# Editing a nanobody against a SAF domain-containing protein

The target is a SAF domain-containing protein from Lachnospiraceae.

Target sequence: MVLADDITKTDEVMDKYLNGYQVTSFAAESFPGGVNGSLRKGDIVNVYALDPATEVLTLMAENVYVADVYDNAGNKVSTPEEIATSFTIYVTDEEVEQINLAVVYGGVQMYLIVE

Starting nanobody, numbered sequentially along the chain: EVQLVESGGGLVQAGESLRLSCAASGSIADVDFVGWYRQPPGKQREGVAAIFRKGTTFYAESVKGRFAISKANAKNTVYLQMNSLRPEDTAVYYCKVVDDFKEYWGQGTQVTVSS

Backbone model:
């Protein structure tokens, strides 16, 4: 279930999967920020980054589908024992810019959406 | 390759219900997501609902609470239950499957809601 207090953003997130999306990748620079390596293909996350100017954890992309995951050597991860540090995701054009900022900011924190 | 065939459309009066079906020629259990889209007369196609690999669902605000998407993996079929139909729900409804960055579309089924 999507969080109830952001219904308008939920509609916008749905539109990316209709109106066109891009596929990009990024790596989590910290173990906790990447949900301790536990993310797998099929997971949906919200991506935050620490804005260095404000020092506030800022939502960069919402309801991001994780299409594939890789370890730090570039191998695809599928088993529970493996550690996922790199992620292939579906994003809008606007979210691509935000993900690029998140990578530059470096304080990435992902939140796994569980139903 | 996955082929998709929609069915269940028709002419109904406002306030009535319809259930659309999207039959797939192959397994949809492990696809990235399945979505229902609609194209109202003279308008661009818009997203209605989606169900993701691990079961998370999203709905357009205009249909939230009235429509329900579900996936029956044993039948390779996705459903859209449409309740409390309104004239503005009139459209051709399409299903789409996305798997490994490939999109597969059905041919569409017409839904017409008279006042």
């Amino acid at each position: 279930m999507v969080l109830a207090d952001d219904i308008t953003k939920t509609d916008e997130v749905m539109d990316k999967y209709l109106n066109g999306y891009q596929v990009t990748s990024f790596a989590a620079e910290s173990f906790p920020g990447g949900v301790n390596g536990s993310l797998r293909k099929g997971d949906i996350v919200n991506v935050y980054a620490l804005d260095p100017a404000t020092e506030v954890l800022t939502l960069m992309a919402e309801n991001v589908y994780v299409a594939d995951v890789y370890d730090n050597a570039g191998n695809k991860v599928s088993t529970p024992e493996e550690i996922a540090t790199s992620f292939t995701i579906y994003v809008t054009d606007e979210e691509v810019e935000q993900i690029n900022l998140a990578v530059v900011y470096g304080g990435v924190q992902m939140y796994l959406i569980v139903e | 390759e996955v082929q998709l065939v929609e069915s269940g459309g028709g002419l109904v009066q406002a306030g009535e219900s319809l259930r659309l079906s999207c039959a797939a020629s192959g397994s949809i259990a492990d696809v990235d997501f399945v979505g229902w889209y609609r194209q109202p007369p003279g308008k661009q196609r818009e997203g209605v609902a989606a169900i993701f690999r691990k079961g998370t669902t999203f709905y357009a605000e205009s249909v939230k609470g009235r429509f329900a998407i579900s996936k029956a993996n044993a039948k390779n079929t996705v459903y859209l239950q449409m309740n409390s139909l309104r004239p503005e729900d009139t459209a051709v409804y399409y299903c789409k499957v996305v798997d490994d960055f490939k999109e597969y579309w059905g041919q569409g089924t017409q839904v017409t809601v008279s006042s």

All structures and outcomes here are computed, not measured, and real binding may differ.

## Trial 1: K54Q, G55K, V98F

Q: Binder Lys54 forms a salt bridge with target Asp43, Gly55 has no steady contact, and Val98 rests on target Tyr90. Do K54Q, G55K and V98F push affinity up or down?

A: Far down, the prediction says, with no reliable pose. The lost salt bridge could matter, but so could either other edit. The starting design remains the current lead.

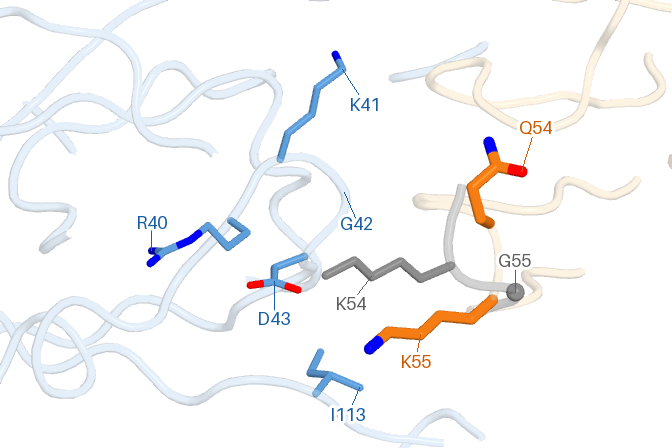
K54Q and G55K overlaid on the earlier pose near target Lys41, Gly42 and Asp43, with old side chains gray, new ones orange and target residues blue. The close-ups each come from a single predicted structure, whose polar contacts are dashed; the text follows the consensus of the predictions, so the two can differ.

## Trial 2: D32M, R53E, T57F

Q: Binder Asp32 pairs with target Lys41 and hydrogen-bonds to Tyr65 and Tyr90. Binder Arg53 lies against that same lysine despite their like charges, and Thr57 grazes target Glu115. How would you describe the impact of D32M, R53E and T57F?

A: Strongly negative, by prediction. The model cannot place this variant confidently, and it is dropped. Methionine's inability to replace aspartate's polar bonds is one possible cause.

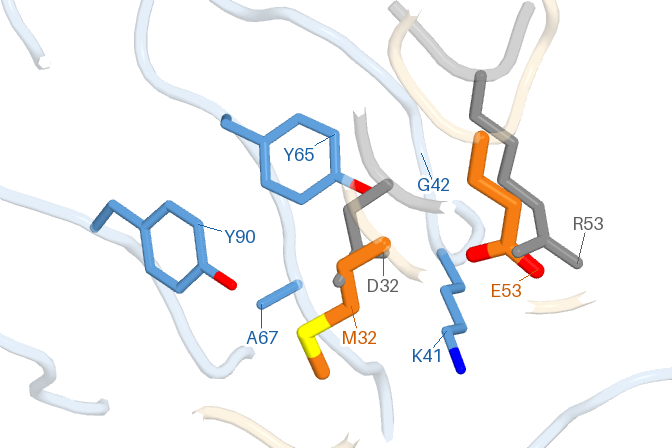
D32M and R53E near target Lys41, Tyr65 and Tyr90.

## Trial 3: A50V

Q: Binder Ala50 only brushes target Met14. Would you expect A50V to help engagement?

A: Yes, it is predicted to help. Val50 packs against the methionine, its two extra methyl groups probably filling a hydrophobic gap beside the target's helix. This becomes the current lead.

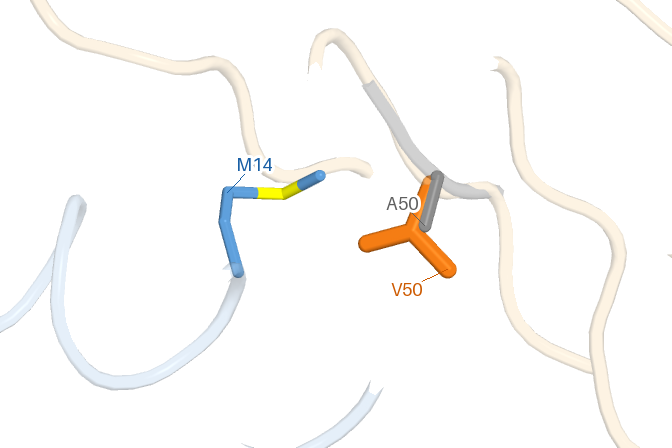
A50V beside target Met14.

## Trial 4: F33D, F58S, D100Y

Q: Binder Phe33 contacts target Tyr17 and Tyr90, Phe58 contacts target Val13 and Asn63, and Asp100 sits near the like-charged target Asp68. Is my colleague right that F33D, F58S and D100Y weaken binding?

A: Yes, predicted binding is far poorer, and the edits are discarded. The pose shifts: Asp33 hydrogen-bonds to target Tyr21 and Tyr90, Ser58 bonds to target Asp15, and Tyr100 finds no steady partner. These bonds apparently cannot replace two rings' packing and binder Asp32's lost hold on target Tyr65.

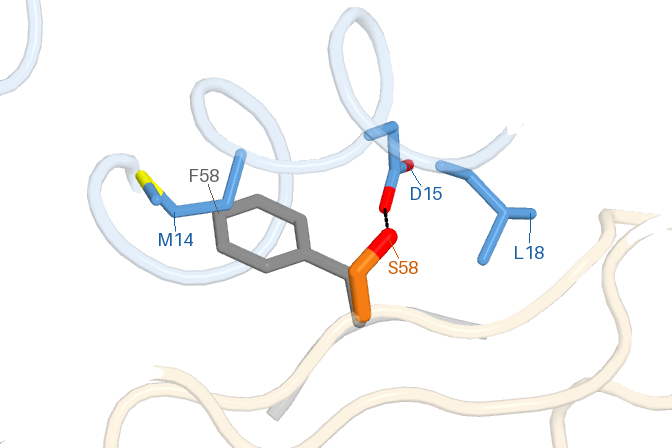
F58S near target Met14, Asp15 and Leu18, with the old binder overlaid on the new pose.

## Trial 5: D32S, R53K, V98L

Q: Binder Asp32 and Arg53 both meet target Lys41 and Tyr65, while Val98 touches target Tyr90. Do D32S, R53K and V98L make a better binder?

A: No, a much worse one in the model, with no dependable pose, so the current lead stays. Two edits are conservative, which casts suspicion on serine's missing charge without isolating it.

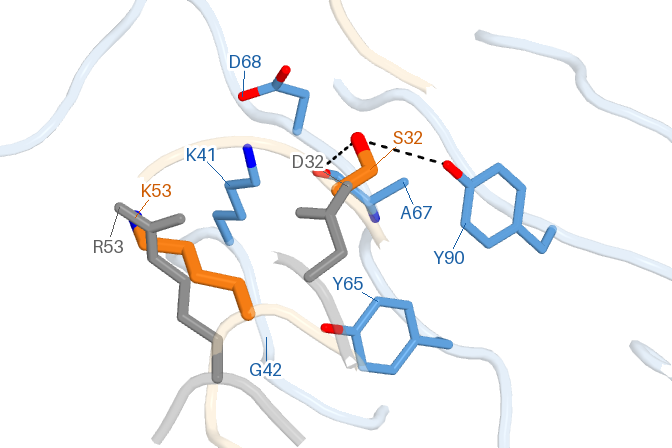
D32S and R53K near target Lys41, Gly42 and Tyr65.

## Trial 6: D32I, F52Y, F101Y

Q: Binder Asp32 pairs with target Lys41. Binder Phe52 nestles among target Tyr17, Ile44 and Tyr65, and Phe101 covers target Val23, Ala67, Thr88 and Tyr90. Are D32I, F52Y and F101Y bad news for binding?

A: Yes, very bad news, computationally. No convincing complex emerges, and none is kept. Isoleucine cannot form a salt bridge, and the added hydroxyls may suit these largely nonpolar patches poorly.

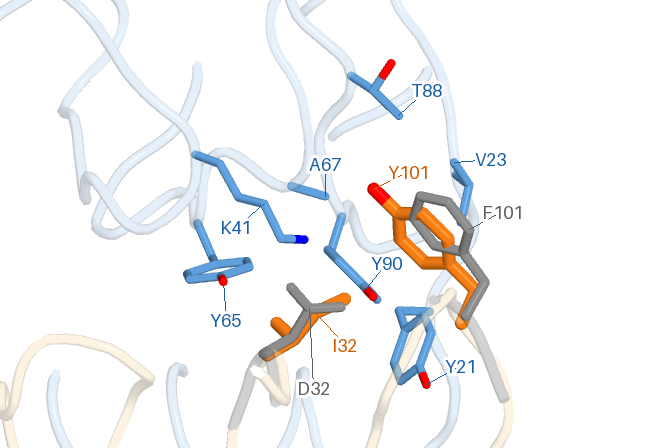
F101Y and D32I overlaid on the earlier pose near target Val23, Lys41, Tyr65 and Tyr90.

## Trial 7: D32E, F52G, Y59S

Q: Binder Asp32 and Phe52 both touch target Tyr65, among other partners, while Tyr59 skims target Thr10 and Met14. Do D32E, F52G and Y59S move affinity up or down?

A: Neither direction, the model suggests, so the current lead stands. The binder shifts, Glu32 hydrogen-bonds to target Tyr17 and Tyr90, and Gly52 and Ser59 make only glancing contact. Binder Val50 gains target Tyr17 and Leu18, perhaps offsetting the missing ring.

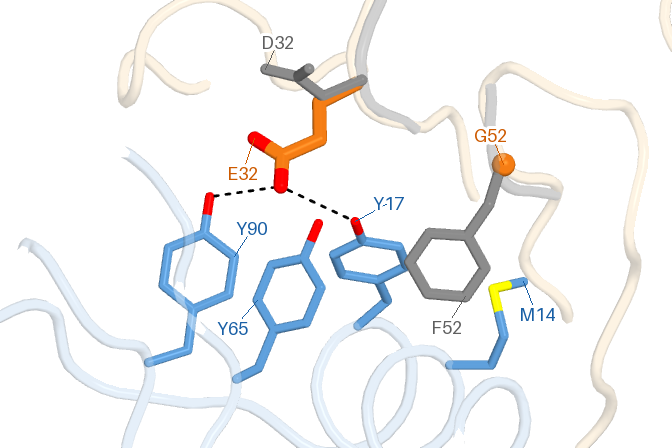
D32E and F52G near target Tyr17, Tyr65 and Tyr90, with the old binder overlaid on the new pose.

## Trial 8: Y59L, K96Y, E103W

Q: Binder Tyr59 lies at the interface's edge, Lys96 hydrogen-bonds to the backbone of target Tyr17, and Glu103 bonds to target Tyr21. What impact do Y59L, K96Y and E103W have?

A: Positive, by prediction, and all three enter the current lead. Tyr96 and Trp103 keep those hydrogen bonds while packing on target Tyr17 and Leu18, and Trp103 also on Tyr21. Leu59 stays peripheral. Burying the helix's nonpolar surface under two CDR3 rings plausibly helps, though no edit is tested alone.

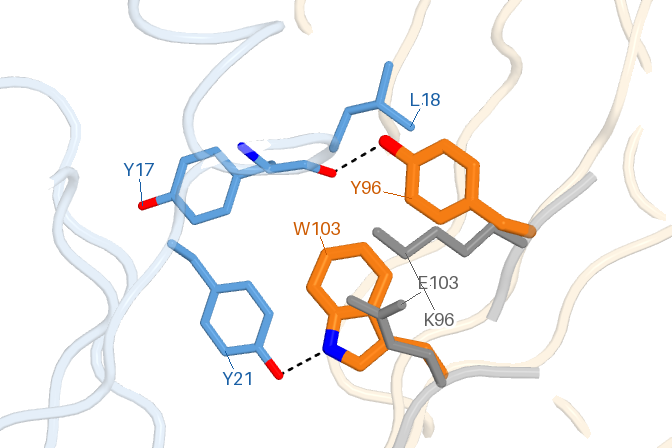
E103W and K96Y beside target Tyr17, Leu18 and Tyr21.

## Trial 9: D32T

Q: Binder Asp32 still forms its salt bridge with target Lys41 and its hydrogen bond with Tyr65. Should D32T help engagement?

A: No, it is expected to hinder it severely. The pose becomes uncertain, and Asp32 stays. This lone edit suggests that the carboxylate matters, consistent with methionine, serine and isoleucine appearing in poor variants and glutamate in a comparable one.

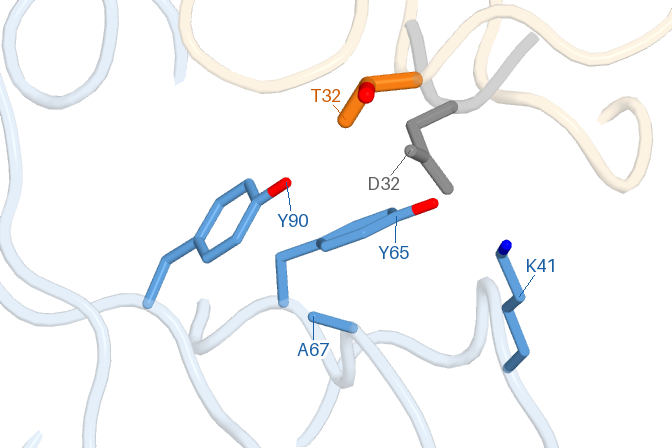
D32T near target Lys41 and Tyr65.

## Trial 10: F58I, L59F, F101P

Q: Binder Phe58 contacts target Val13, Met14 and Asn63, Leu59 grazes target Thr10 and Met14, and Phe101 covers the patch around target Val23. Is my colleague right that F58I, L59F and F101P weaken binding?

A: No, predicted binding is stronger, making this the current lead. Ile58 packs on target Met14, Tyr17 and Asn63, Phe59 remains marginal, and Pro101 has no steady contact. Binder Phe33 and Asp100 now reach target Tyr21. Isoleucine may fit the helix better, or proline may reshape CDR3.

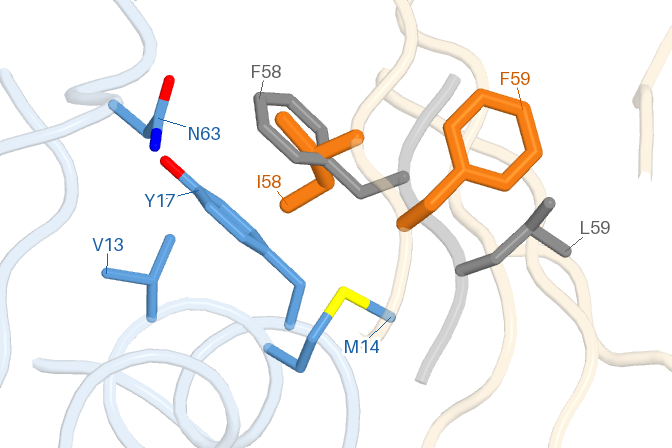
F58I and L59F near target Met14, Tyr17 and Asn63.

## Trial 11: V50A, I58F, Y96K

Q: Binder Val50 now only brushes the target's helix, while Ile58 and Tyr96 both press on its Tyr17. Do V50A, I58F and Y96K make a better binder?

A: No, a far worse one by prediction, with no trustworthy placement, so they are rejected. All three restore starting residues, and together they probably loosen packing along the helix.

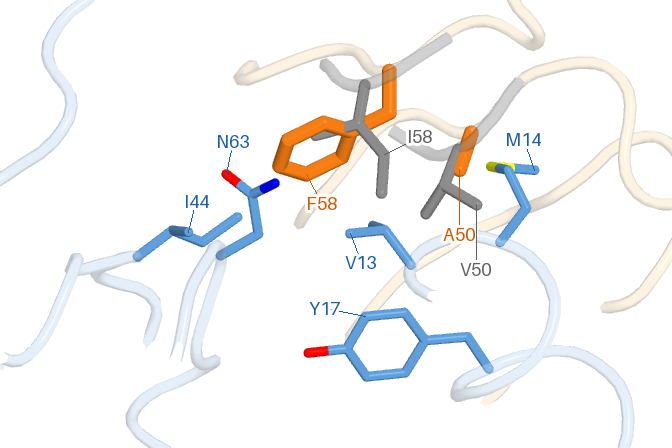
I58F and V50A near target Met14, Tyr17 and Asn63.

## Trial 12: R53Y, K54I, D100L

Q: Binder Arg53 lies against target Lys41 and Gly42, Lys54 pairs with target Asp43, and Asp100 hydrogen-bonds to target Tyr21. Are R53Y, K54I and D100L bad news?

A: Yes, the predicted loss is large, and the model settles on no clear pose. The new side chains cannot supply the old salt bridge or the bond to target Tyr21, which may explain it. The current lead holds.

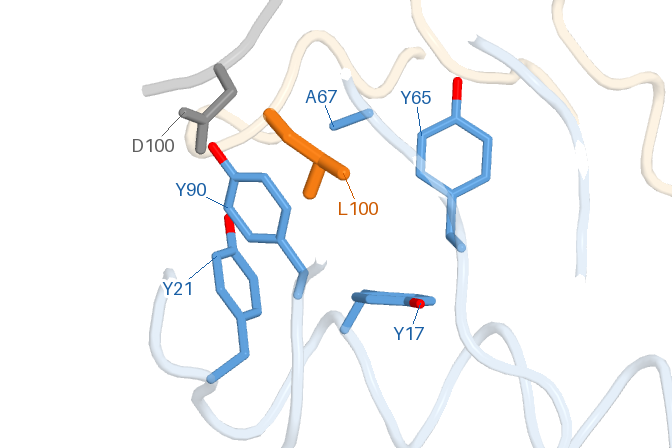
D100L near target Tyr21 and Tyr90.

## Trial 13: W103Y

Q: Binder Trp103 spans target Tyr17, Leu18, Gly20 and Tyr21. Does W103Y push affinity up or down?

A: Sharply down, in the prediction, so tryptophan stays. Tyr103 packs on and hydrogen-bonds to target Tyr21 but misses the other three, and binder Trp105 loses target Leu18. Like the original glutamate, tyrosine seems too small to cover the helix's end.

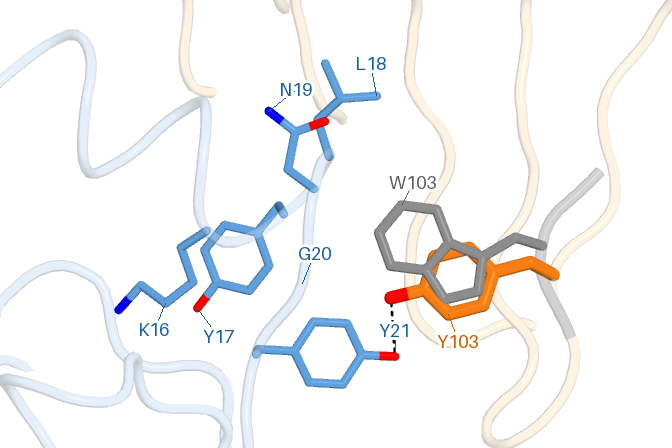
W103Y beside target Tyr17, Leu18, Gly20 and Tyr21.

## Trial 14: F52Y, I58F, D100N

Q: Binder Phe52 and Ile58 both contact target Tyr17, and Asp100 touches target Tyr21 and Tyr90. How would you describe the impact of F52Y, I58F and D100N?

A: Heavily negative, as modelled. The binding position is unresolved and the variant is set aside. F52Y and I58F each recur from a poor variant, but neither is isolated, and no contacts identify a cause.

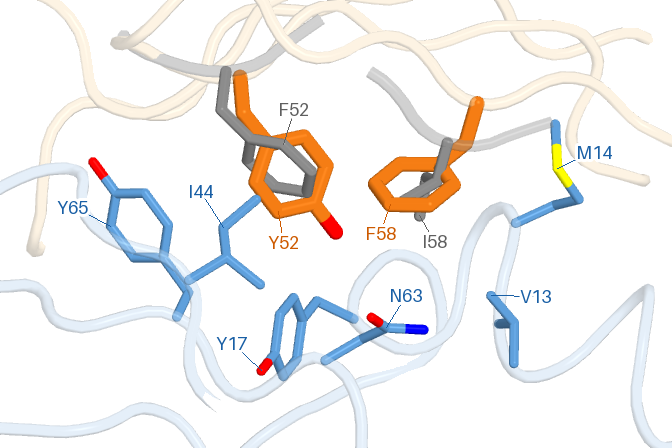
I58F and F52Y near target Met14, Tyr17, Ile44 and Tyr65.

## Trial 15: G55T

Q: Binder Gly55, in CDR2, scarcely reaches target Glu115. Would you expect G55T to help engagement?

A: No, it is predicted to hinder it greatly, and glycine stays. Thr55 has no steady contact, and some packing slips elsewhere, including binder Lys54 on target Asp43. Contacts explain little here. The loop may need glycine's backbone freedom, which Lys55 also lacks.

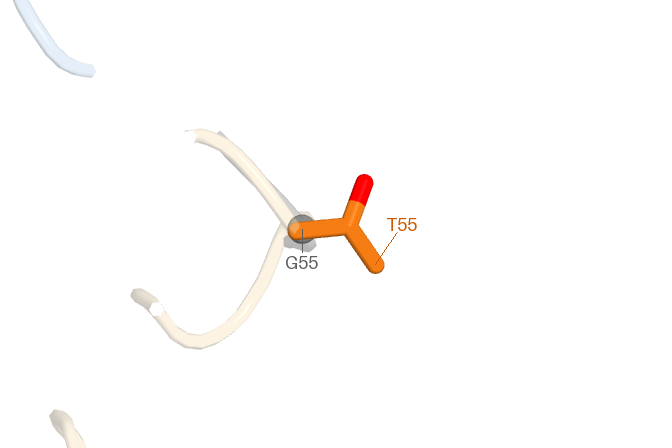
G55T, with no target residue close enough to draw.

## Trial 16: F33I, T57L, D100Y

Q: Binder Phe33 touches target Tyr17, Tyr21 and Tyr90, Thr57 grazes target Glu115, and Asp100 bonds to target Tyr21. Is my colleague right that F33I, T57L and D100Y weaken binding?

A: Yes, considerably, according to the prediction, and they are not kept. Ile33 no longer reaches target Tyr21, Leu57 stays marginal, and Tyr100 moves to the patch around target Val23. Giving up both contacts with target Tyr21 may outweigh that new packing.

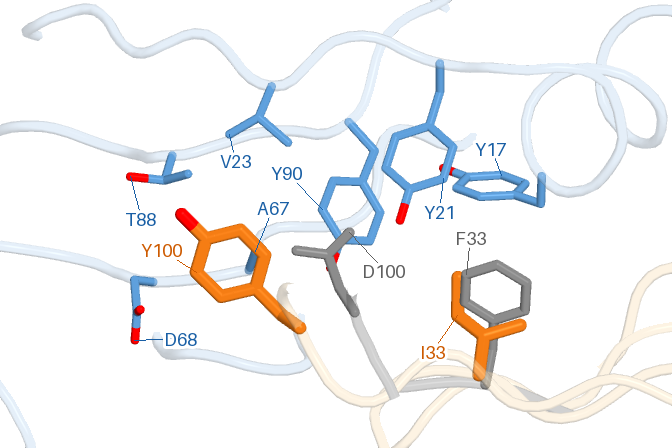
D100Y and F33I near target Tyr21, Val23 and Tyr90.

## The overall best design

The lead from trial 10 is the best, with a confidently modelled interface and far better predicted binding than the start. It carries A50V, F58I, Y59F, K96Y, F101P and E103W.

Final sequence: EVQLVESGGGLVQAGESLRLSCAASGSIADVDFVGWYRQPPGKQREGVAVIFRKGTTIFAESVKGRFAISKANAKNTVYLQMNSLRPEDTAVYYCYVVDDPKWYWGQGTQVTVSS

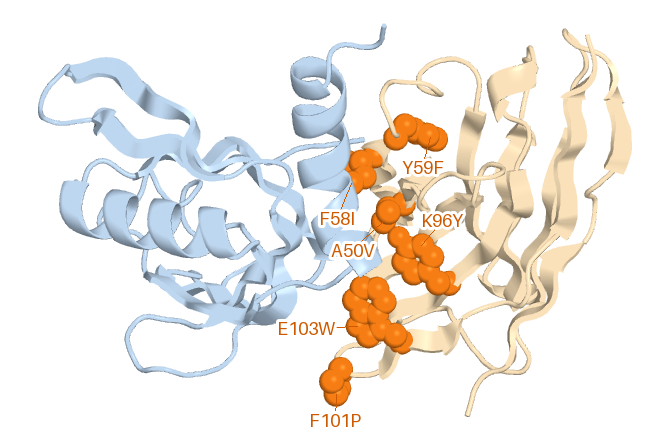
The whole final complex, target pale blue and binder pale orange, with side chains that differ from the start as orange spheres.

## What this target wants from a binder

The predictions favor hydrophobic cover over target Met14, Tyr17, Leu18 and Tyr21. Binder Val50 and Ile58 offer aliphatic side chains, while Phe33, Tyr96 and especially Trp103 offer rings. Binder Phe52 bridges target Tyr17, Ile44 and Tyr65, though a shifted pose manages without it.

Around that core, they favor an acid at binder position 32, with aspartate facing target Lys41 and Tyr65. The best design also keeps binder Lys54 opposite target Asp43 and Asp100 bonded to target Tyr21, although neither is tested alone.

The clearest things to avoid are a neutral residue at binder position 32, a smaller ring at 103 and replacing Gly55, each of which greatly weakens predicted binding as a single edit.